# Reshaping a nanobody against CitB

The target is the transcriptional regulator CitB from Vibrio.

Target sequence, possibly a single domain: MMELIDVLIVEDETSIADVHSFYLKQTARFRPVGVAQSINEARNMVRILKPKLIFLDNYLPDGRGIEFLKELTHQPQAPDVIFITAASDMETVREAVRCGVFDYLLKPIAYDRVQNSLERYLKYISSLRANDSVNQRHVDEPI

Starting nanobody, numbered sequentially along its chain: DVQLVESGGGLVQPGGSLRLSCAASESISSTEAMAWYRQGPGEQRELVAVILSPGDKRYADSVKGRFTISRDNAKNMVYLLMSNLRPEDTAVYYCNRLGGRPWGQGTQVTVSS

Folding the sequences together gives this model.
């Protein structure tokens, strides 16, 4: 059984979080392990759940997702981020790209756009694991 | 509405142990994540332990190796076994669904010599 990728959804609107959770589950490769409705909740959940991937909305009741993204980049083993914001917020998008987000999504979110981002993420993760296996095999093989 | 009642707190010496209990008023789905939180003096409530499934339990780094979360779905109970307690573990402890509301009254744990 392939290991599922743990995802934290950071989104204060429950209906939107449910849609993201549904899209993640449809892949059979991702597991939504929590929904944080604020930055403070997200901070706590990241520390405990240690998700590999975060869906991060920019507008939250207790601040901006972009500020939380900067906080995350200072952590060892920082999770990968798919950043979600309004189409009119290109300055924030540029800042998110500078922080090294895996992808960004502009609202309104389309199913096909989310699936494309997730498929690219799966290829990215598979590439990293293939490199680790080759490196480990090279070290362990006798001459 | 599921009501949650915490109990089992008390005064203990450093290095001591306590078992906290959380009684739910009705059945909670076995697939719904349950959690323990704590709130120390002058602090925000923080997540301490989560049980996602019987084989998937997650802990804050500050309590890993000392605390164990468990649940008994037949009894509608969630537990937190705390060992090797330290003064910084002093707090009111709450249980809930992960990200859930409302909060119960909690149970006070005081670690003091």
């Amino acid at each position: 059984m392939m290991e599922l990728i743990d995802v934290l959804i950071v989104e204060d609107e429950t209906s939107i979080a449910d849609v993201h959770s549904f899209y993640l589950k449809q892949t059979a490769r991702f597991r939504p392990v929590g929904v944080a409705q604020s930055i403070n909740e997200a901070r706590n959940m990241v520390r405990i759940l240690k998700p590999k991937l975060i869906f991060l909305d920019n507008y939250l009741p207790d601040g901006r997702g972009i500020e939380f993204l900067k906080e995350l980049t200072h952590q060892p083993q920082a999770p990968d981020v798919i950043f979600i914001t309004a189409a009119s917020d290109m300055e924030t998008v540029r800042e998110a790209v500078r922080c090294g987000v895996f992808d960004y999504l502009l609202k309104p979110i389309a199913y096909d756009r989310v699936q494309n981002s997730l498929e690219r993420y799966l290829k990215y993760i598979s590439s990293l694991r293939a490199n680790d296996s080759v490196n480990q095999r090279h070290v362990d093989e006798p001459i | 509405d599921v009501q949650l009642v915490e109990s089992g707190g008390g005064l203990v010496q450093p290095g001591g142990s306590l078992r906290l209990s959380c009684a739910a008023s009705e059945s909670i789905s076995s697939t719904e994540a349950m959690a323990w939180y704590r709130q120390g003096p002058g602090e925000q409530r923080e997540l301490v332990a989560v049980i996602l499934s019987p084989g998937d339990k997650r802990y804050a780094d500050s309590v890993k190796g000392r605390f164990t979360i468990s649940r008994d779905n037949a009894k509608n109970m969630v537990y937190l076994l705390m060992s090797n307690l330290r003064p910084e573990d002093t707090a009111v402890y709450y249980c809930n669904r992960l990200g859930g509301r409302p909060w119960g009254q909690g149970t006070q744990v005081t670690v003091s010599s």

All structures and binding effects described here come from computation, and experiments would be needed to confirm them.

## 1. Leu52 to Ile and Tyr59 to Gln

With Leu52 to Ile and Tyr59 to Gln in the binder's CDR2, the modelled interface deteriorates sharply. Leu52 rests against target Val33, whereas Ile only grazes target Arg31 and Leu49. Position 59 brushes target Ile48 either way. The lost hydrophobic packing is a plausible cause, though the substitutions cannot be separated. The starting design remains the current lead.

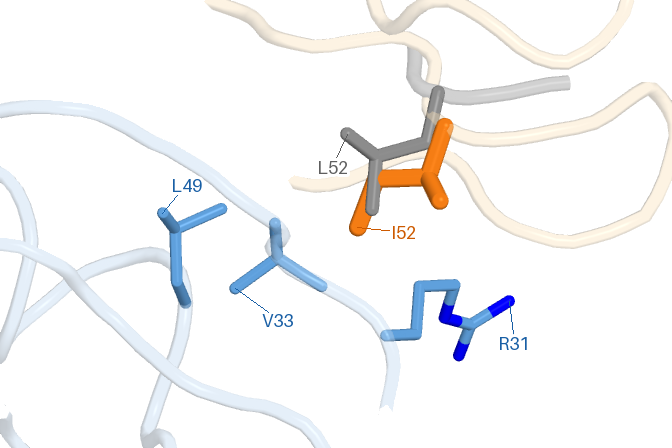
Leu52 to Ile, with the old side chain gray, the new one orange, and target Arg31, Val33 and Leu49 blue. Here and below, any dashes link polar atoms that lie close in one sampled model; the description keeps to bonds found in a majority of the models.

## 2. Val50 to Leu and Asp56 to Met

Changing Val50 to Leu and Asp56 to Met in CDR2 gives a far poorer predicted binder. In the current lead, Val50 contacts target Leu49 and Asp56 forms a salt bridge with target Arg31. Uncharged Met cannot keep that bridge, but the candidate has no reliable modelled pose, so the cause is uncertain.

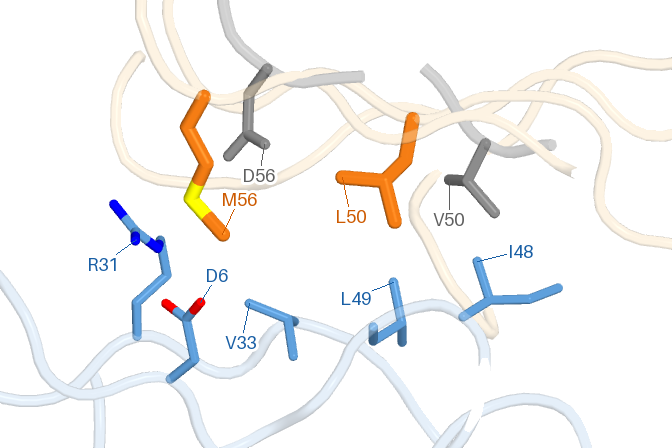
Val50 to Leu and Asp56 to Met, with target Asp6, Arg31, Val33, Ile48 and Leu49.

## 3. Leu98 to Ile

For Leu98 to Ile in CDR3, the predicted effect is positive. Leu lies against Met45 on a target helix, while Ile meets target Val33 and Gly34, where a loop enters a strand. Binder Leu47 also gains contact with target Leu49, and binder Leu52 with target Arg31. Ile branches closer to the backbone, which may seat the binder differently. This candidate becomes the current lead.

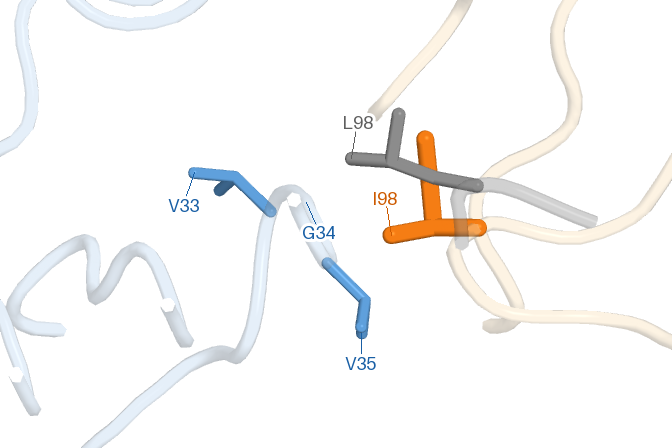
Leu98 to Ile near target Val33, Gly34 and Val35, with the old binder laid onto the new pose.

## 4. Arg58 to Asn and Gly99 to Asn

Carrying Arg58 to Asn in CDR2 and Gly99 to Asn in CDR3, this candidate badly underperforms in silico. Arg58 forms a salt bridge with target Asp6, lies against target Leu49 and hydrogen-bonds to its backbone. Gly99 only skims target Asp18 and Val35. The candidate cannot be placed confidently, and Arg58's richer contacts make its loss the likelier cause.

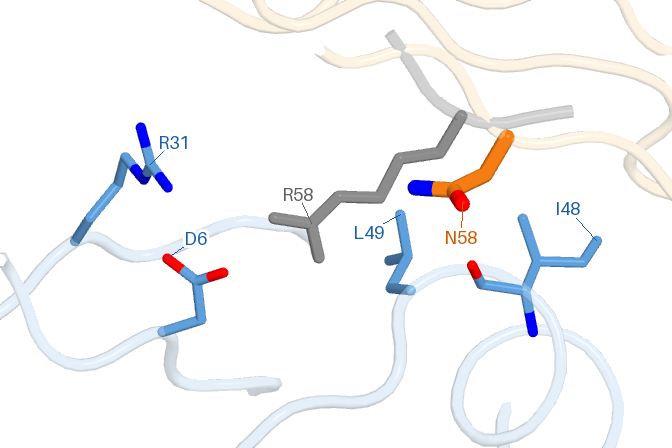
Arg58 to Asn, with target Asp6, Arg31, Ile48 and Leu49.

## 5. Val50 to Pro and Asp56 to Ser

The predicted effect of Val50 to Pro with Asp56 to Ser is strongly negative. No dependable pose emerges. Ser lacks the charge that pairs binder Asp56 with target Arg31, and Pro may distort the binder's backbone beside target Leu49. Either could be responsible.

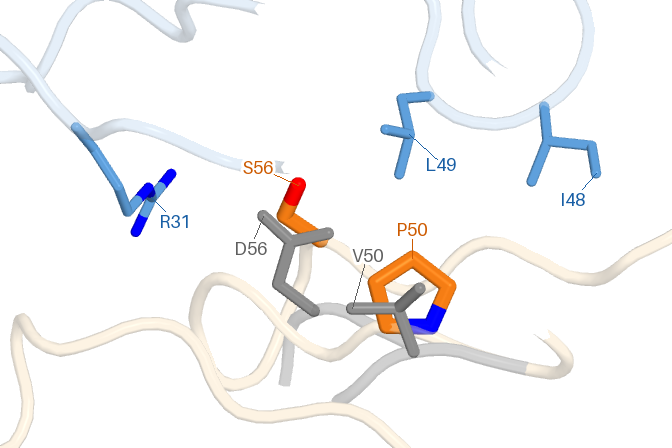
Val50 to Pro and Asp56 to Ser, with target Arg31, Ile48 and Leu49.

## 6. Ile98 to Ser

Changing Ile98 to Ser leaves predicted binding about the same. Packing against target Val33 and Gly34 gives way to a hydrogen bond to Val33's backbone and a backbone-to-backbone bond with target Val35. Binder Tyr37 also picks up target Met45. These gains seem to offset the lost packing, suggesting that hydrophobic bulk is optional here. The current lead keeps Ile98.

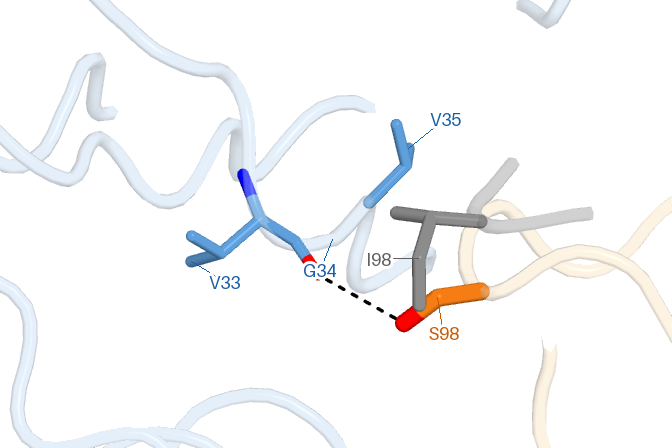
Ile98 to Ser, with target Val33, Gly34 and Val35.

## 7. Glu32 to Ile

Glu32 to Ile, in CDR1, makes a poorer predicted binder. Glu forms a salt bridge with Lys25 on a target helix, while Ile finds no stable partner. Packing shifts elsewhere and binder Arg101 gains a bridge to target Glu41, but this apparently does not make up for the losses. Glu32 stays.

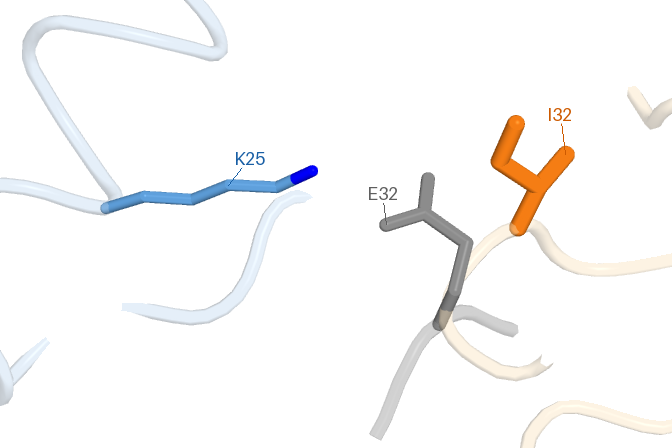
Glu32 to Ile, with target Lys25.

## 8. Gly99 to Phe

With Gly99 to Phe, the modelled interface deteriorates greatly. Where Gly made only glancing contact, the ring presses against target Ser21, Pro32, Gly34 and Val35. However, binder Glu32 loses its bridge to target Lys25. The added bulk may displace an interaction worth more than the new packing.

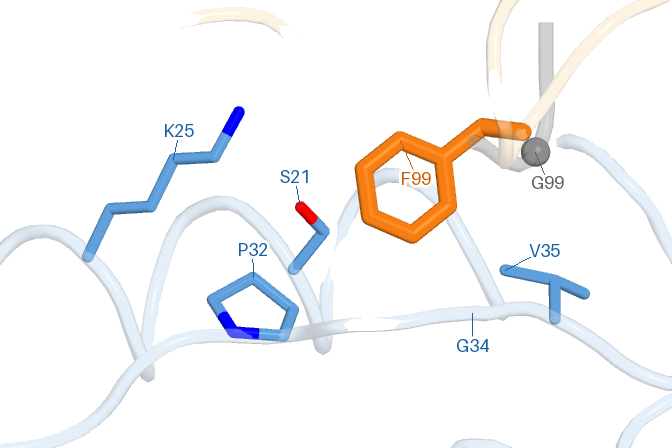
Gly99 to Phe, with target Ser21, Lys25, Pro32, Gly34 and Val35.

## 9. Leu52 to Arg

Leu52 to Arg has a large negative predicted effect. Leu's packing against target Arg31 and Val33 is exchanged for a hydrogen bond to Val33's backbone. Contacts form with target Gln37, Asn40 and Glu41, but binder Glu32 loses its salt bridge and binder Leu47 and Ile98 lose some packing. A positive charge near target Arg31 may push the binder into a less favorable position.

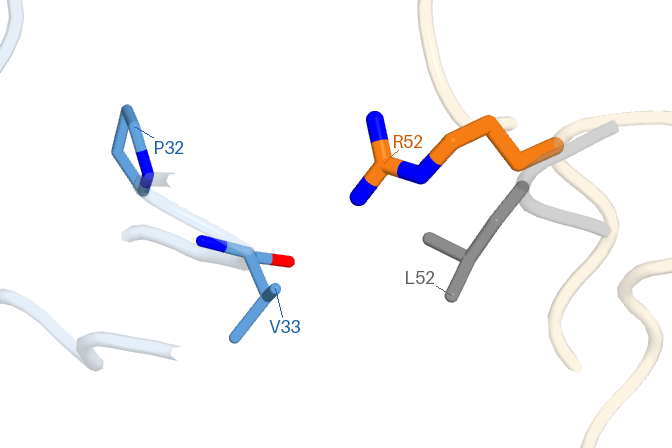
Leu52 to Arg near target Pro32 and Val33, with the old binder laid onto the new pose.

## 10. Asp56 to Asn and Ile98 to Phe

Combining Asp56 to Asn with Ile98 to Phe yields a much poorer predicted binder. Asn resembles Asp in shape but cannot form the salt bridge to target Arg31, and Phe may be too large beside target Val33 and Gly34. Without a trustworthy pose, both explanations remain conjecture.

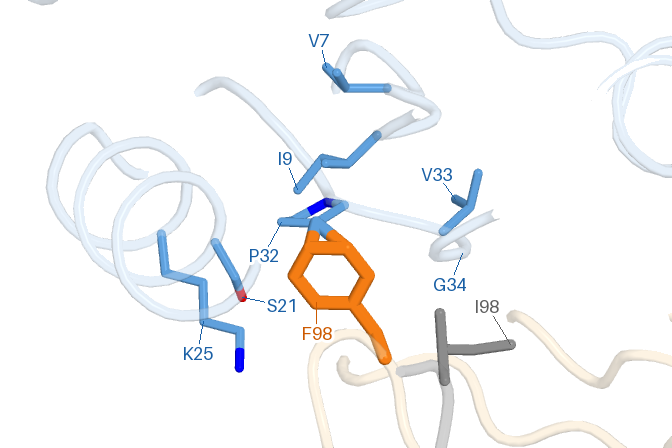
Ile98 to Phe, with target residues including Lys25, Pro32, Val33 and Gly34.

## 11. Ala33 to Pro and Ile98 to Pro

With Ala33 to Pro in CDR1 and Ile98 to Pro in CDR3, the modelled interface improves. Ala33 has no steady contact, while Pro33 lightly touches target Pro32 and Val33. Pro98 trades Ile's packing for a backbone-to-backbone hydrogen bond with target Val35. Binder Asp56 also nears the like-charged target Asp6. Proline's rigidity may hold the loops in a suitable shape, though neither substitution can be credited alone. Both enter the current lead.

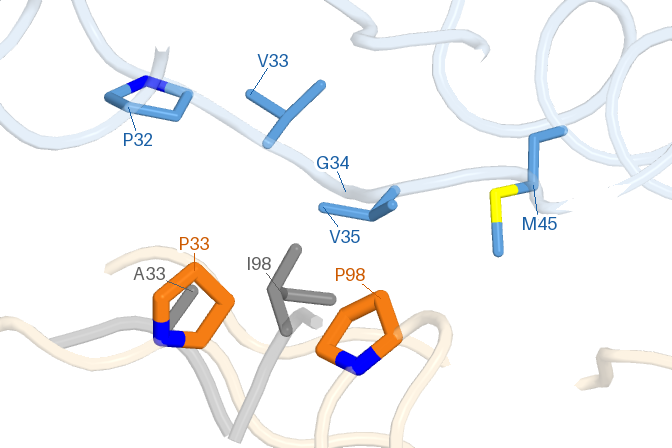
Ala33 to Pro and Ile98 to Pro, with target Pro32, Val33, Gly34, Val35 and Met45.

## 12. Val50 to Phe and Leu52 to Tyr

The candidate with Val50 to Phe and Leu52 to Tyr outperforms the current lead in silico. Phe50 keeps target Leu49 and reaches target Val33, which position 52 gives up while retaining target Arg31. Together, the rings may cover this surface more fully.

Binder Pro33 now also rests on target Arg31, while binder Arg101 contacts target Thr14 and forms a salt bridge with target Asp18. Binder Asp56 no longer sits near target Asp6, although hydrogen bonds to target Asn40 and Val35 disappear. Both substitutions are carried forward, their separate contributions unknown.

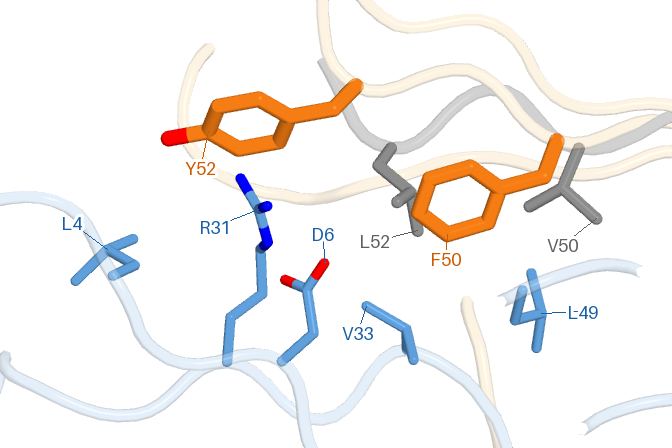
Val50 to Phe and Leu52 to Tyr, with target Leu4, Asp6, Arg31, Val33 and Leu49.

## 13. Arg58 to Asn and Arg101 to Lys

For Arg58 to Asn with Arg101 to Lys, the predicted effect is strongly negative. The two binder arginines bridge to target Asp6 and Asp18, respectively. Lys keeps a positive charge and Asn does not, but no convincing pose is available to show which contacts survive.

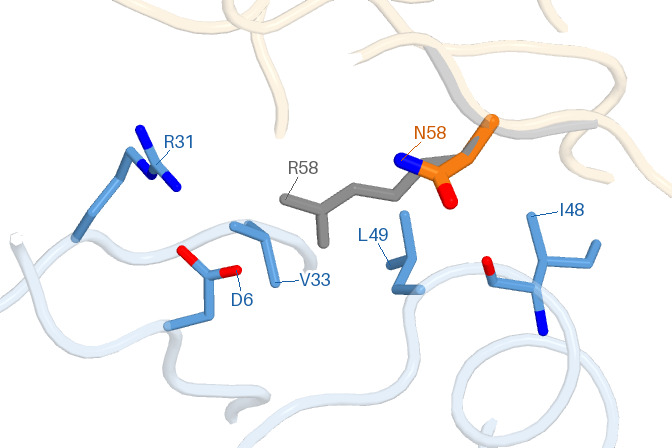
Arg58 to Asn near target Asp6, Arg31 and Leu49, with the candidate laid onto the earlier design's pose.

## 14. Arg58 to Asn

On its own, Arg58 to Asn produces a far poorer predicted binder. The pose is again unresolved, so this substitution could account for candidates 4 and 13 without help from its partners. Short, neutral Asn probably cannot engage both target Asp6 and Leu49, contacts that seem to outweigh Arg's closeness to the positive target Arg31.

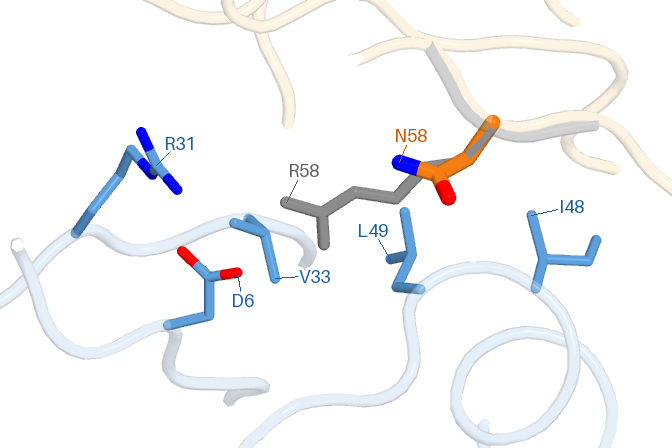
Arg58 to Asn laid onto the earlier design's pose, with target Asp6, Arg31, Val33, Ile48 and Leu49.

## 15. Gly99 to Arg

With Gly99 to Arg, the binder underperforms in silico. Arg turns a faint contact with target Asp18 into a salt bridge, and hydrogen bonds return from binder Gln44 to target Asn40 and from binder Pro98 to target Val35. These gains do not explain the result. The loop may need glycine's small size or flexibility.

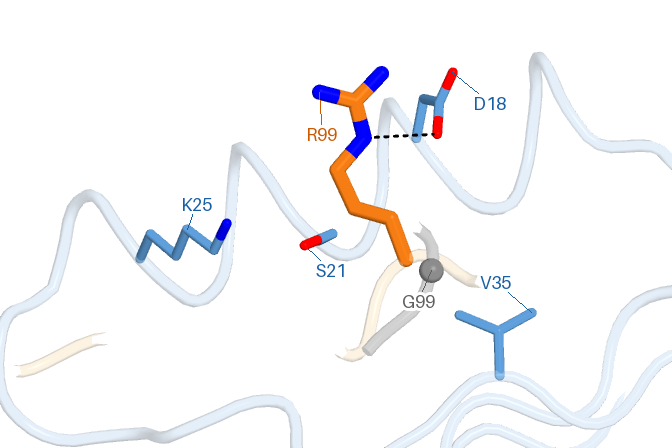
Gly99 to Arg, with target Asp18, Ser21, Lys25 and Val35.

## 16. Phe50 to Ile and Pro98 to Leu

After Phe50 to Ile and Pro98 to Leu, the modelled interface deteriorates severely. Both original residues contact target Val33, and Phe50 also covers target Leu49. Ile may not span that patch and Leu may loosen CDR3, but there is no reliable pose to check. Neither substitution is kept.

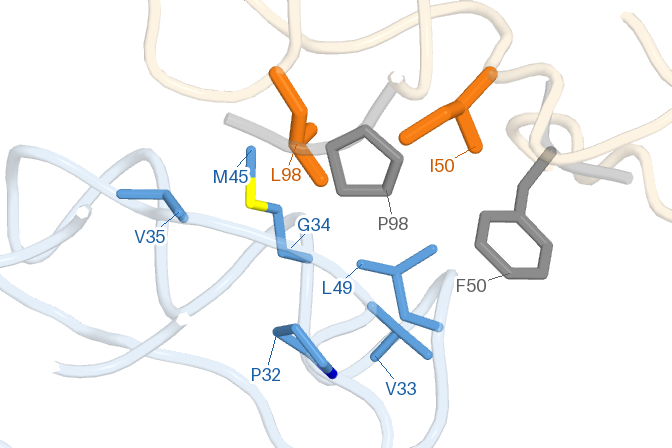
Phe50 to Ile and Pro98 to Leu, with target residues including Val33, Val35, Met45 and Leu49.

## What CitB wants from a binder

Candidate 12 is the best design overall, a far better predicted binder than the start, with a confidently modelled interface. It carries Ala33 to Pro, Val50 to Phe, Leu52 to Tyr and Leu98 to Pro.

Final sequence: DVQLVESGGGLVQPGGSLRLSCAASESISSTEPMAWYRQGPGEQRELVAFIYSPGDKRYADSVKGRFTISRDNAKNMVYLLMSNLRPEDTAVYYCNRPGGRPWGQGTQVTVSS

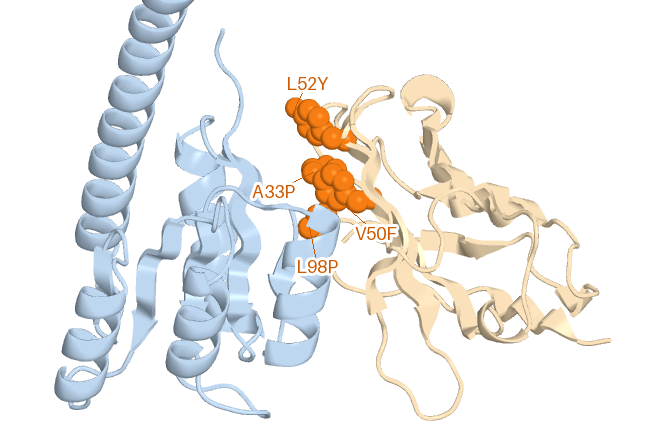
The whole final complex, with the target pale blue, the binder pale orange and side chains that differ from the start as orange spheres.

The predictions favor a binder that covers the hydrophobic target residues Val33, Ile48 and Leu49, here using Phe50, Pro98 and framework Leu47 and Ala60, while binder Pro33 and Tyr52 lie against target Arg31. Aromatic rings at binder positions 50 and 52 are favored as a pair, as are prolines at 33 and 98, although position 98 also tolerates Ile or Ser in an earlier design.

They also favor complementary charges around that patch. Single substitutions support a long, positive Arg58 facing target Asp6 and an acidic Glu32 facing target Lys25. Binder Asp56 and Arg101 pair with target Arg31 and Asp18, but neither is tested alone.

The changes to avoid, by these predictions, are removing the charge at binder position 32, 58 or probably 56, placing Arg at 52, and replacing Gly99 with a large side chain, even one that makes new contacts.